User: What are we working with, and how does the starting design sit?

The target, a FecR domain-containing protein from bacteria: MRASAAVGFLVVLAAGVGPGRTDPPVGVVKVVKGEALVQRAGQSLPARDGMGLAEGDLLRTGPDGRLGVLLRDDTRLSLGPDSEIRIDRFAFAPAQGNLALVLRMLRGAATYVSGKLAKLSPEAVRVETPVGIVGIRGTQFAARIEAP

The starting design, an 80-residue minibinder: DLFELAKELFEFFVENPPKKNLPKFRFEVEDDDVGKLTLEYDPKTGKIKFRYEGKDKEFEIEFKPKKKGRLEVLFFDDDD

The two are predicted to dock like this:
């Protein structure tokens, strides 16, 4: 019990402690004001400065919320109040020609500031919205979605 | 102002997507002081392309309509 259970717990804890993820974070939270959440695998996590982000994360802000993130390629994304954006795809491996950034803007307002990914392959950047898909070739873009 | 025209045209086509049977078209506006605005529709891809070419900046926005609605452009800029 003592030695075997301790070894078993340590192995399980090490496997569970290591966010044994093979993927690096796609970005990090830089600014949080008011209510902001990151939803991952059906769980809502309070957003915090320095919090790592993953592909598939849904970023949400409340009525007084603002959220700023920095992606691994230096892309900056700022969410205004009442906003929801999911990071559908992020791939930044220029040596392998693997470049993709897909953001799904579900509601609210956001500002996008291009990073290295967009400079290398503007065609790889897409913003999916309820009204359509927006491809952006430029330094900055900000928009607000008004649902029907 | 050519920038405001580009914004208004983009927002108009977001609210009023071209019908799928509309043929390809290209529309250009040039102003010697401000630059050139190009609007293109490609029925093969279903995309509407907005391109601005000025003396010291350029940008391009592609939009593929999905569902009628509104999207307000707050700004875009290319000053790097």
């Amino acid at each position: 019990m003592r030695a075997s259970a301790a070894v078993g717990f340590l192995v399980v804890l090490a496997a569970g402690v290591g966010p044994g993820r093979t993927d690096p974070p796609v970005g990090v939270v830089k600014v949080v004001k008011g209510e902001a959440l990151v939803q991952r695998a059906g769980q809502s996590l309070p957003a915090r400065d320095g919090m790592g982000l993953a592909e598939g994360d849904l970023l949400r802000t409340g009525p007084d919320g603002r959220l700023g993130v920095l992606l691994r390629d230096d892309t900056r994304l700022s969410l205004g109040p009442d906003s929801e954006i999911r990071i559908d795809r992020f791939a930044f491996a220029p040596a392998q020609g693997n470049l993709a950034l897909v953001l799904r803007m579900l509601r609210g307002a956001a500002t996008y500031v291009s990073g290295k990914l967009a400079k290398l392959s503007p065609e790889a950047v897409r913003v999916e919205t309820p009204v359509g898909i927006v491809g952006i070739r430029g330094t900055q873009f900000a928009a607000r979605i008004e649902a029907p | 102002d050519l920038f405001e025209l580009a914004k208004e045209l983009f927002e108009f086509f977001v609210e009023n997507p071209p019908k799928k049977n509309l043929p390809k078209f290209r529309f250009e506006v040039e102003d010697d002081d401000v630059g050139k605005l190009t609007l293109e529709y490609d029925p093969k891809t279903g995309k509407i392309k907005f391109r601005y070419e000025g003396k010291d900046k350029e940008f391009e926005i592609e939009f593929k309509p999905k569902k009628k609605g509104r999207l307000e452009v707050l700004f875009f800029d290319d000053d790097d």

Reply: In the model, binder strands 4 and 5 line up with target strands through backbone hydrogen bonds, from Glu60 to Lys67 along target Val131 to Arg137, and from Arg70 to Asp77 along target Thr139 to Glu146. Between those bonds, binder Ile61, Phe63, Leu71, Val73, Leu74 and Phe75 pack on mostly apolar target residues such as Val131, Phe141 and Ala142. Val14, on helix 1, adds a contact with Val131. Structures and outcomes alike are computed, not measured: each effect comes from comparing how a structure prediction model scores the interfaces.

User: The first round combines phenylalanine 59 to leucine, glutamate 62 to glutamine and leucine 71 to valine. How does it do?

Reply: It comes out behind in the prediction, so the parent sequence stays. Leu71 on strand 5 packs on target Val131 and Ala143, Glu62 on strand 4 pairs with Gly135 through its backbone, and Phe59 only grazes Arg137 and Gly138. With the three substitutions the model finds no placement it trusts. Valine and leucine are both smaller than what they replace, so lost apolar surface may contribute, but the round can't separate them.

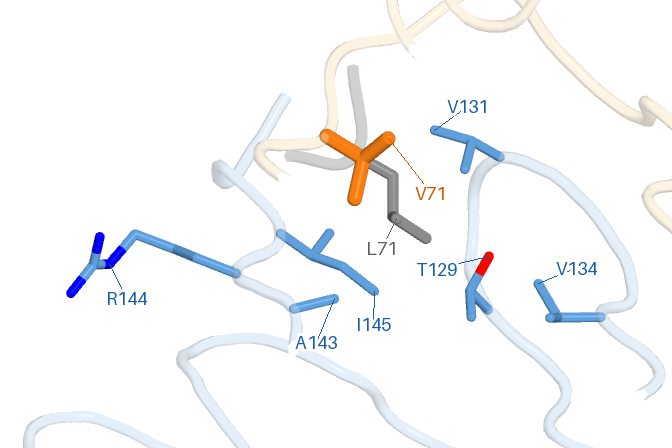
Leucine 71 to valine, old side chain gray and new one orange, with target residues including Val131, Ala143 and Ile145 in blue. The close-ups each come from a single predicted structure, whose polar contacts are dashed; the text goes by what most predictions agree on, which may be fewer bonds.

User: Next come phenylalanine 3 to isoleucine, lysine 64 to isoleucine and glutamate 72 to lysine.

Reply: This round is predicted to be beneficial, and it becomes the parent sequence. Residue 3, on helix 1, has no steady target contact either way. Residue 64 keeps its backbone bond with target Ile133. Glu72 has a salt bridge with target Arg144 but sits near the like-charged Glu146; Lys72 gives up that bridge, keeps the backbone bond with Arg144 and packs on Glu146. Relief from the repulsion at Glu146 may help, though binder Arg70 loses its own salt bridge there, and no single substitution can take the credit.

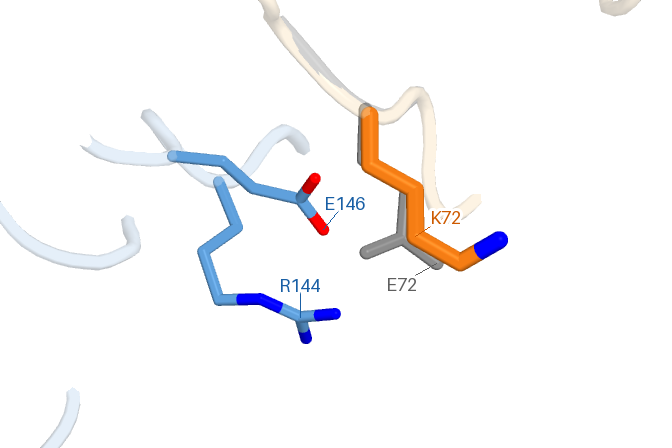
Glutamate 72 to lysine, beside target Arg144 and Glu146.

User: What about leucine 22 to serine, glutamate 58 to lysine and lysine 66 to leucine?

Reply: Together they are predicted to be neutral, and the parent sequence doesn't change. Residue 22 sits in a loop away from the target, and residue 58 stays at the edge, near Arg137. Leu66 keeps the backbone bond with target Val131 and the packing on Gly132, but loses Ile133. Elsewhere, binder Glu60 loses a salt bridge with Arg137. Leucine probably serves here because the contact is largely apolar and doesn't need lysine's charge.

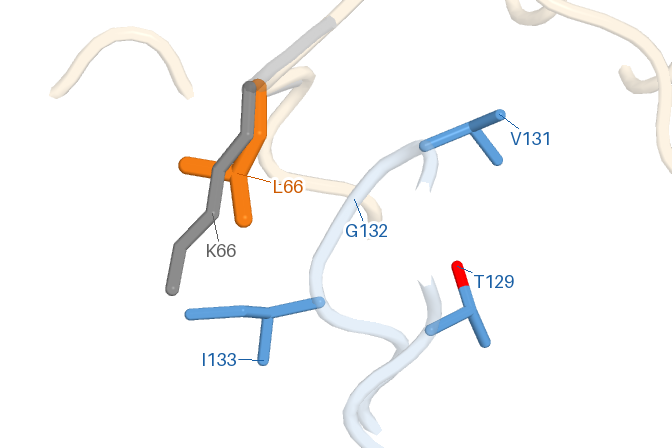
Lysine 66 to leucine, near target Val131, Gly132 and Ile133.

User: Then proline 65 to asparagine with valine 73 to tryptophan?

Reply: The pair underperforms in silico, and the parent sequence is kept. Residue 65 touches Val131 and Gly132 only lightly in both versions. Residue 73, on strand 5, packs on target Phe141 before and after, but around it Val14 loses Val131 and Phe76 loses Phe141. Tryptophan is far bulkier than valine and may crowd its neighbours, although asparagine 65 could share the blame.

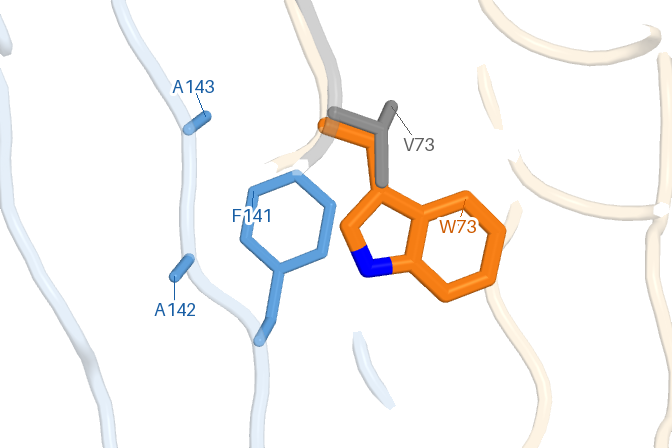
Valine 73 to tryptophan, with target Phe141, Ala142 and Ala143.

User: How about isoleucine 48 to threonine, lysine 66 to leucine again, and valine 73 to isoleucine?

Reply: This combination is predicted to be damaging, so the parent sequence stands. Residue 48 has no steady target contact, Leu66 behaves as it did before, and Ile73 still packs on Phe141. The losses lie elsewhere: Ile61 leaves Ile136, Leu71 trades Val131 for Ile145, and Asp77 drops a backbone bond with Gln140. Leucine 66 was neutral in other company, so it isn't the obvious culprit, and the contacts don't say which substitution is.

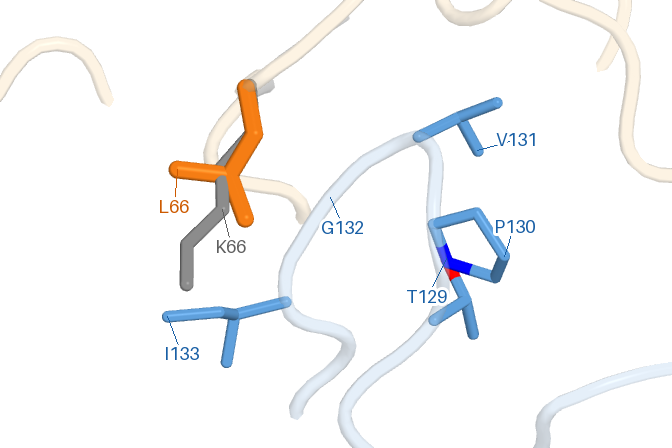
Lysine 66 to leucine, with target residues including Val131, Gly132 and Ile133.

User: Three tyrosines now: lysine 67, lysine 72 and phenylalanine 75 all change to tyrosine.

Reply: The trio is predicted to destabilize the complex strongly, and the parent sequence remains. Lys67 and Lys72 pair with target Val131 and Arg144 through their backbones, while Phe75 packs on Thr111, Gln140 and Ala142. None of this survives in a pose the model trusts. Tyrosine 75 would bring a polar hydroxyl to a spot where phenylalanine has none, and tyrosine 72 would remove a positive charge near Glu146; either could matter.

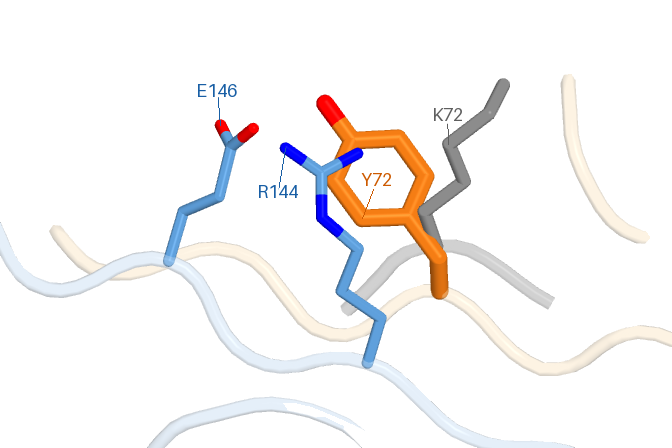
Lysine 72 to tyrosine, beside target Arg144 and Glu146.

User: Next, alanine 6 to phenylalanine, glutamate 58 to lysine and lysine 66 to leucine.

Reply: That set comes out ahead in the prediction and is the new parent sequence. Residue 6 is on helix 1 and touches no target residue, before or after. Leu66 again keeps Val131 and Gly132 but not Ile133. Leu71 gains packing on Ile145, and Asp77 gains a backbone bond with Thr139. Lysine 58 and leucine 66 were neutral alongside serine 22, so phenylalanine 6 may contribute, perhaps by filling space within the binder, but the target contacts don't show it.

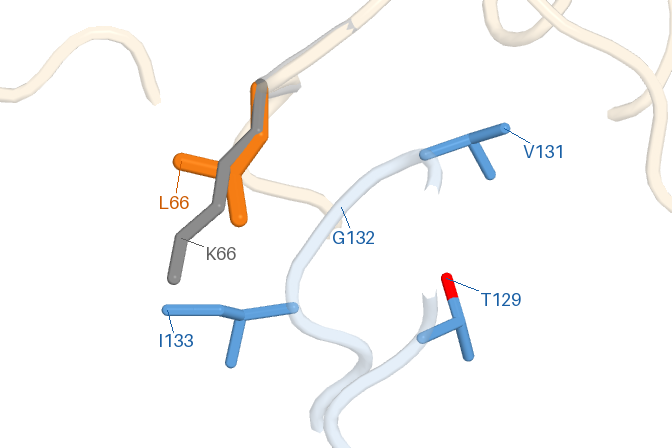
Lysine 66 to leucine, near target Val131, Gly132 and Ile133.

User: And lysine 57 to aspartate, phenylalanine 59 to proline, proline 65 to leucine?

Reply: In the prediction this falls far behind, leaving the parent sequence in place. Phe59 now packs on target Ile136, Arg137, Gly138, Gln140 and Phe141, whereas residues 57 and 65 contribute little. The variant has no reliable pose. Proline lacks a backbone N–H and suits a strand poorly, so proline 59 is a plausible cause, though not an isolated one.

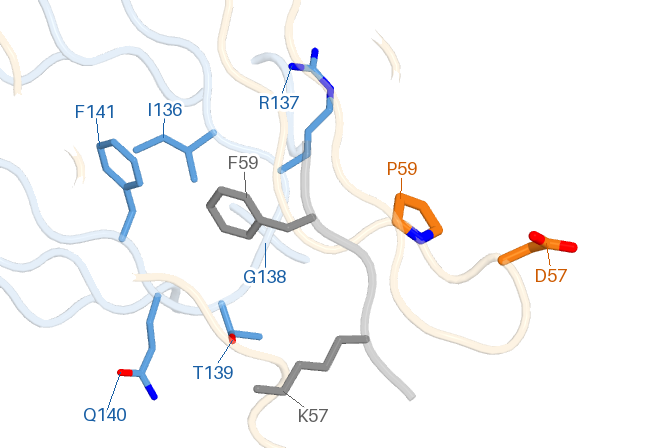
Phenylalanine 59 to proline and lysine 57 to aspartate, laid onto the earlier pose, near target Ile136, Arg137 and Phe141.

User: What do valine 14 to methionine, arginine 70 to lysine and aspartate 80 to tyrosine do?

Reply: They are predicted to be strongly deleterious, and the parent sequence holds. Yet the contacts hardly move: residue 14 still brushes Val131, residue 70 keeps its backbone bond and packing with Glu146, and residue 80 stays just within reach of Thr139. Nothing in that picture explains so large a drop.

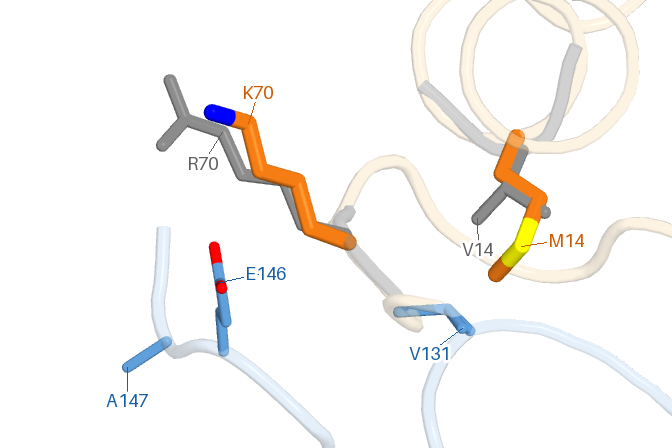
Arginine 70 to lysine and valine 14 to methionine, with target Val131, Glu146 and Ala147.

User: Two prolines next: lysine 24 to proline and lysine 68 to proline.

Reply: The pair outperforms the parent sequence in silico and replaces it. Both positions are in loops; residue 24 is clear of the target and residue 68 makes only a light contact with Val131, unchanged by the substitution. Leu66 gains packing on Val131, and Leu74 on Arg144. Proline restricts a loop's flexibility, which may help the binder hold its shape.

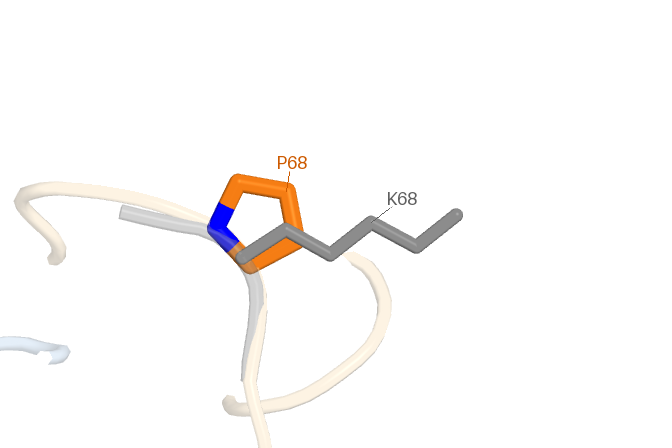
Lysine 68 to proline, with no target residue close enough to be drawn.

User: Glutamate 11 to glutamine and valine 73 to isoleucine?

Reply: Both are tolerated in the prediction, with no real change, so the parent sequence stays. Residue 11 is on helix 1, off the interface, and Ile73 packs on target Phe141 just as valine does. Isoleucine is only slightly larger and equally apolar, which probably explains the even result.

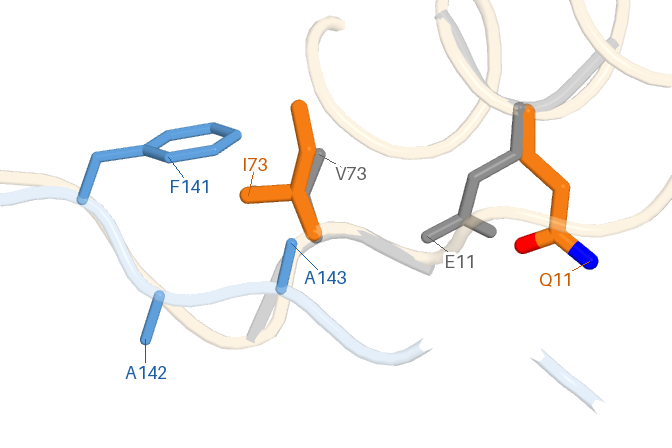
Valine 73 to isoleucine and glutamate 11 to glutamine, with target Phe141, Ala142 and Ala143.

User: Now phenylalanine 59 to leucine, phenylalanine 76 to tyrosine and aspartate 78 to proline.

Reply: This round is predicted to be highly damaging; the parent sequence is retained. Phe59 packs on Ile136, Arg137, Gly138 and Phe141, Phe76 lightly touches Gln140 and Phe141, and Asp78 makes a backbone bond to Thr139. The model can't place the variant with confidence. Proline 78 lacks the backbone N–H, which may disturb that last contact, but leucine 59 also removes an aromatic ring.

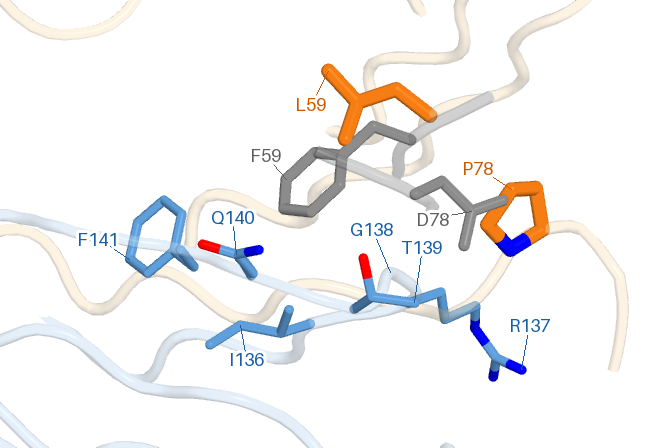
Phenylalanine 59 to leucine and aspartate 78 to proline, laid onto the earlier pose, near target residues including Arg137, Thr139 and Phe141.

User: Valine 73 to leucine, with phenylalanine 75 and aspartate 77 both to arginine?

Reply: A large step backwards in silico, and no change of parent sequence. Phe75 packs on target Thr111, Gln140 and Ala142, and Asp77 bonds with Thr139 and Gln140 through its backbone. No dependable pose remains. Arginine 75 puts a charge where an aromatic ring had been packing, a likely problem, though the round doesn't isolate it.

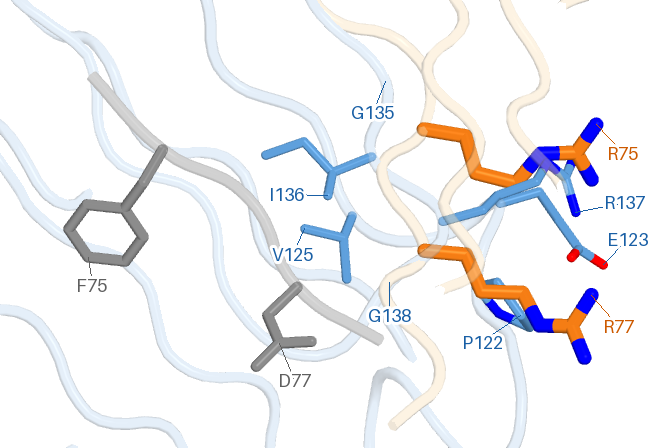
Phenylalanine 75 and aspartate 77 to arginine, laid onto the earlier pose, with target residues including Gly135, Ile136 and Arg137.

User: What if isoleucine 64 and leucine 66 become lysine and lysine 72 becomes glutamate?

Reply: That comes out behind, and the parent sequence stays. All three positions return to their starting residues. The backbone bonds with Ile133, Val131 and Arg144 persist, and Glu72 regains its salt bridge with Arg144. However, residue 66 loses packing on Gly132, and Arg70 loses its backbone bond with Glu146. The restored salt bridge evidently doesn't make up for the rest, perhaps because glutamate 72 is again near Glu146.

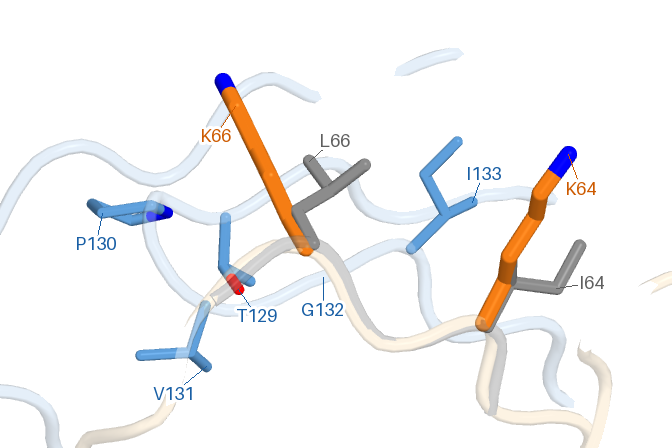
Leucine 66 and isoleucine 64 to lysine, near target Val131, Gly132 and Ile133.

User: Leucine 66 to phenylalanine, leucine 71 to tyrosine, aspartate 78 to isoleucine?

Reply: The predicted effect is severely destabilizing, so the parent sequence is untouched. Leu66 packs on Val131 and Gly132, Leu71 on Val131 and Ile145, and Asp78 holds Thr139 through its backbone. With the substitutions, the pose is no longer reliable. Two larger aromatic side chains near the same valine may not fit, but isoleucine 78 can't be ruled out.

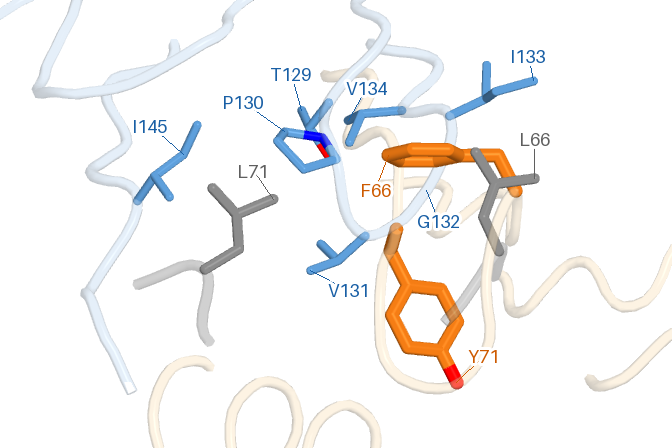
Leucine 71 to tyrosine and leucine 66 to phenylalanine, laid onto the earlier pose, near target residues including Val131, Gly132 and Ile145.

User: Glutamate 60 to aspartate, leucine 66 to tryptophan and lysine 67 to proline?

Reply: Predicted to be deleterious, and by a wide margin; the parent sequence survives. Glu60 bonds with target Arg137 through its backbone, packs on it and forms a salt bridge. Lys67 packs on Pro130 and pairs with Val131. The variant yields no trustworthy pose. Aspartate keeps the charge but is shorter, so it may reach Arg137 less well; tryptophan's bulk and the proline are equally open suspects.

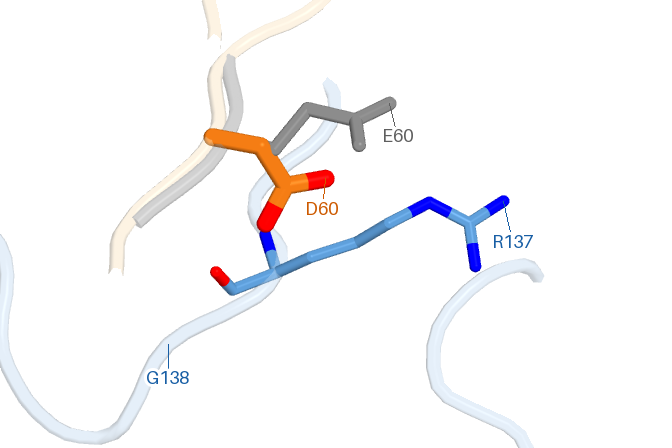
Glutamate 60 to aspartate, laid onto the earlier pose, with target Arg137 and Gly138.

User: Glutamate 62 to threonine, phenylalanine 63 to tryptophan, leucine 74 to alanine?

Reply: It underperforms in silico, and the parent sequence carries on. Thr62 keeps the backbone bond with Gly135 and adds a side-chain one to that residue's backbone, but loses glutamate's salt bridge with Arg137. Trp63 keeps phenylalanine's contacts and adds Ile133. Ala74 retains only the backbone bond with Ala142, losing its packing on Ala142, Ala143 and Arg144. Alanine's small side chain is a reasonable suspect.

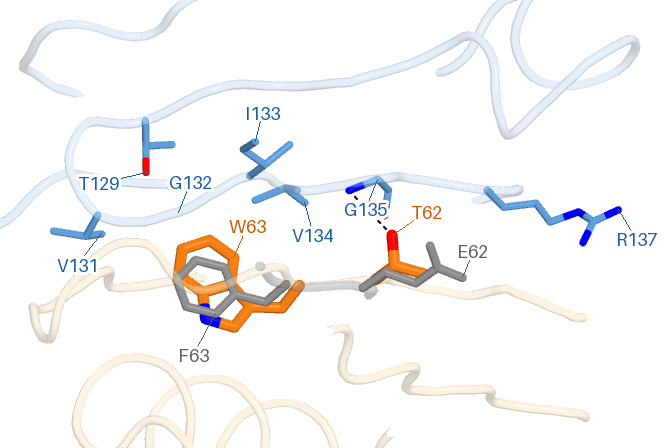
Phenylalanine 63 to tryptophan and glutamate 62 to threonine, near target residues including Val131, Gly135 and Arg137.

User: Phenylalanine 75 to tryptophan, phenylalanine 76 to isoleucine, aspartate 77 to arginine?

Reply: Predicted to be neutral overall, so the parent sequence isn't replaced. Trp75 keeps phenylalanine's contacts and adds Phe141, Ile76 packs on Thr139 and Phe141, and Arg77 keeps backbone bonds with Thr139 and Gln140. Against that, Phe59 loses Ile136, Arg137 and Gly138. Gains and losses may cancel.

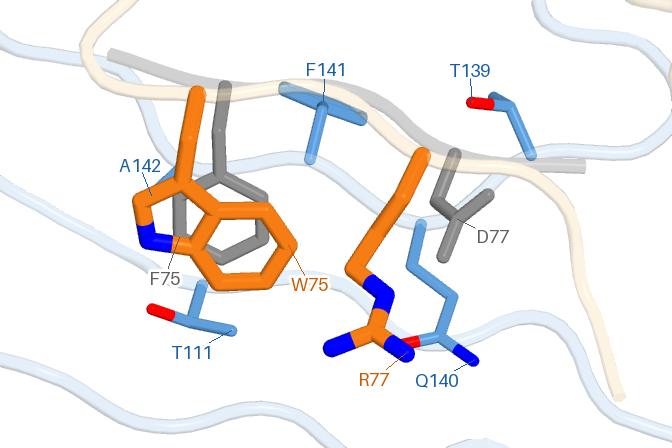
Phenylalanine 75 to tryptophan and aspartate 77 to arginine, with target residues including Thr111, Gln140 and Ala142.

User: So which sequence is best?

Reply: The one carrying the two loop prolines, on top of isoleucines 3 and 64, lysines 58 and 72, phenylalanine 6 and leucine 66. It is predicted to be far better than the starting design.

The best design: DLIELFKELFEFFVENPPKKNLPPFRFEVEDDDVGKLTLEYDPKTGKIKFRYEGKDKKFEIEFIPLKPGRLKVLFFDDDD

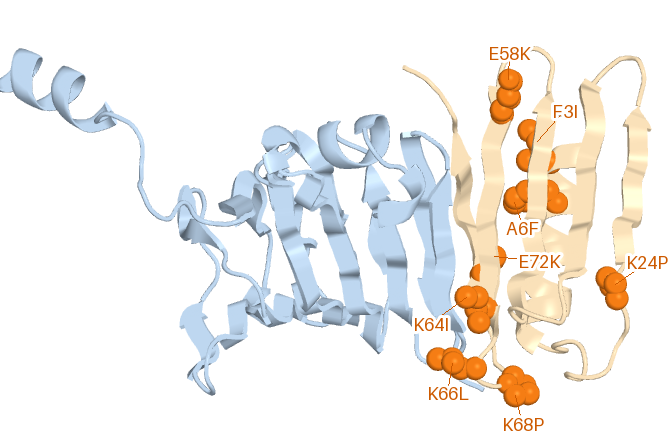
The whole final complex, target pale blue and binder pale orange, with side chains that differ from the start as orange spheres.

User: What does this target want from a binder?

Reply: The predictions favor two strands that keep their backbone pairing with target residues 131 to 146, with apolar side chains between the bonds. Position 73 wants a modest apolar residue: valine and isoleucine do equally well, while tryptophan appears only in a losing set. Position 75 accepts phenylalanine or tryptophan; tyrosine and arginine appear only in sets that fail badly. Leucine looks sensible at 66, 71 and 74, since every replacement tried from there falls behind, always in company. Phenylalanine 59 is worth keeping, though its contacts can shift without a predicted cost.

For charge, glutamates 60 and 62 suit Arg137, and lysine at 72, near Glu146, is favored over glutamate, with partners changing alongside. Avoid proline in or beside the pairing strands, where it features only in failures; in the loops at 24 and 68 it accompanies a gain. Finally, some shifts, such as the gain with phenylalanine 6 and the drop with methionine 14, lysine 70 and tyrosine 80, aren't explained by contacts at all, so a tidy interface isn't the whole story.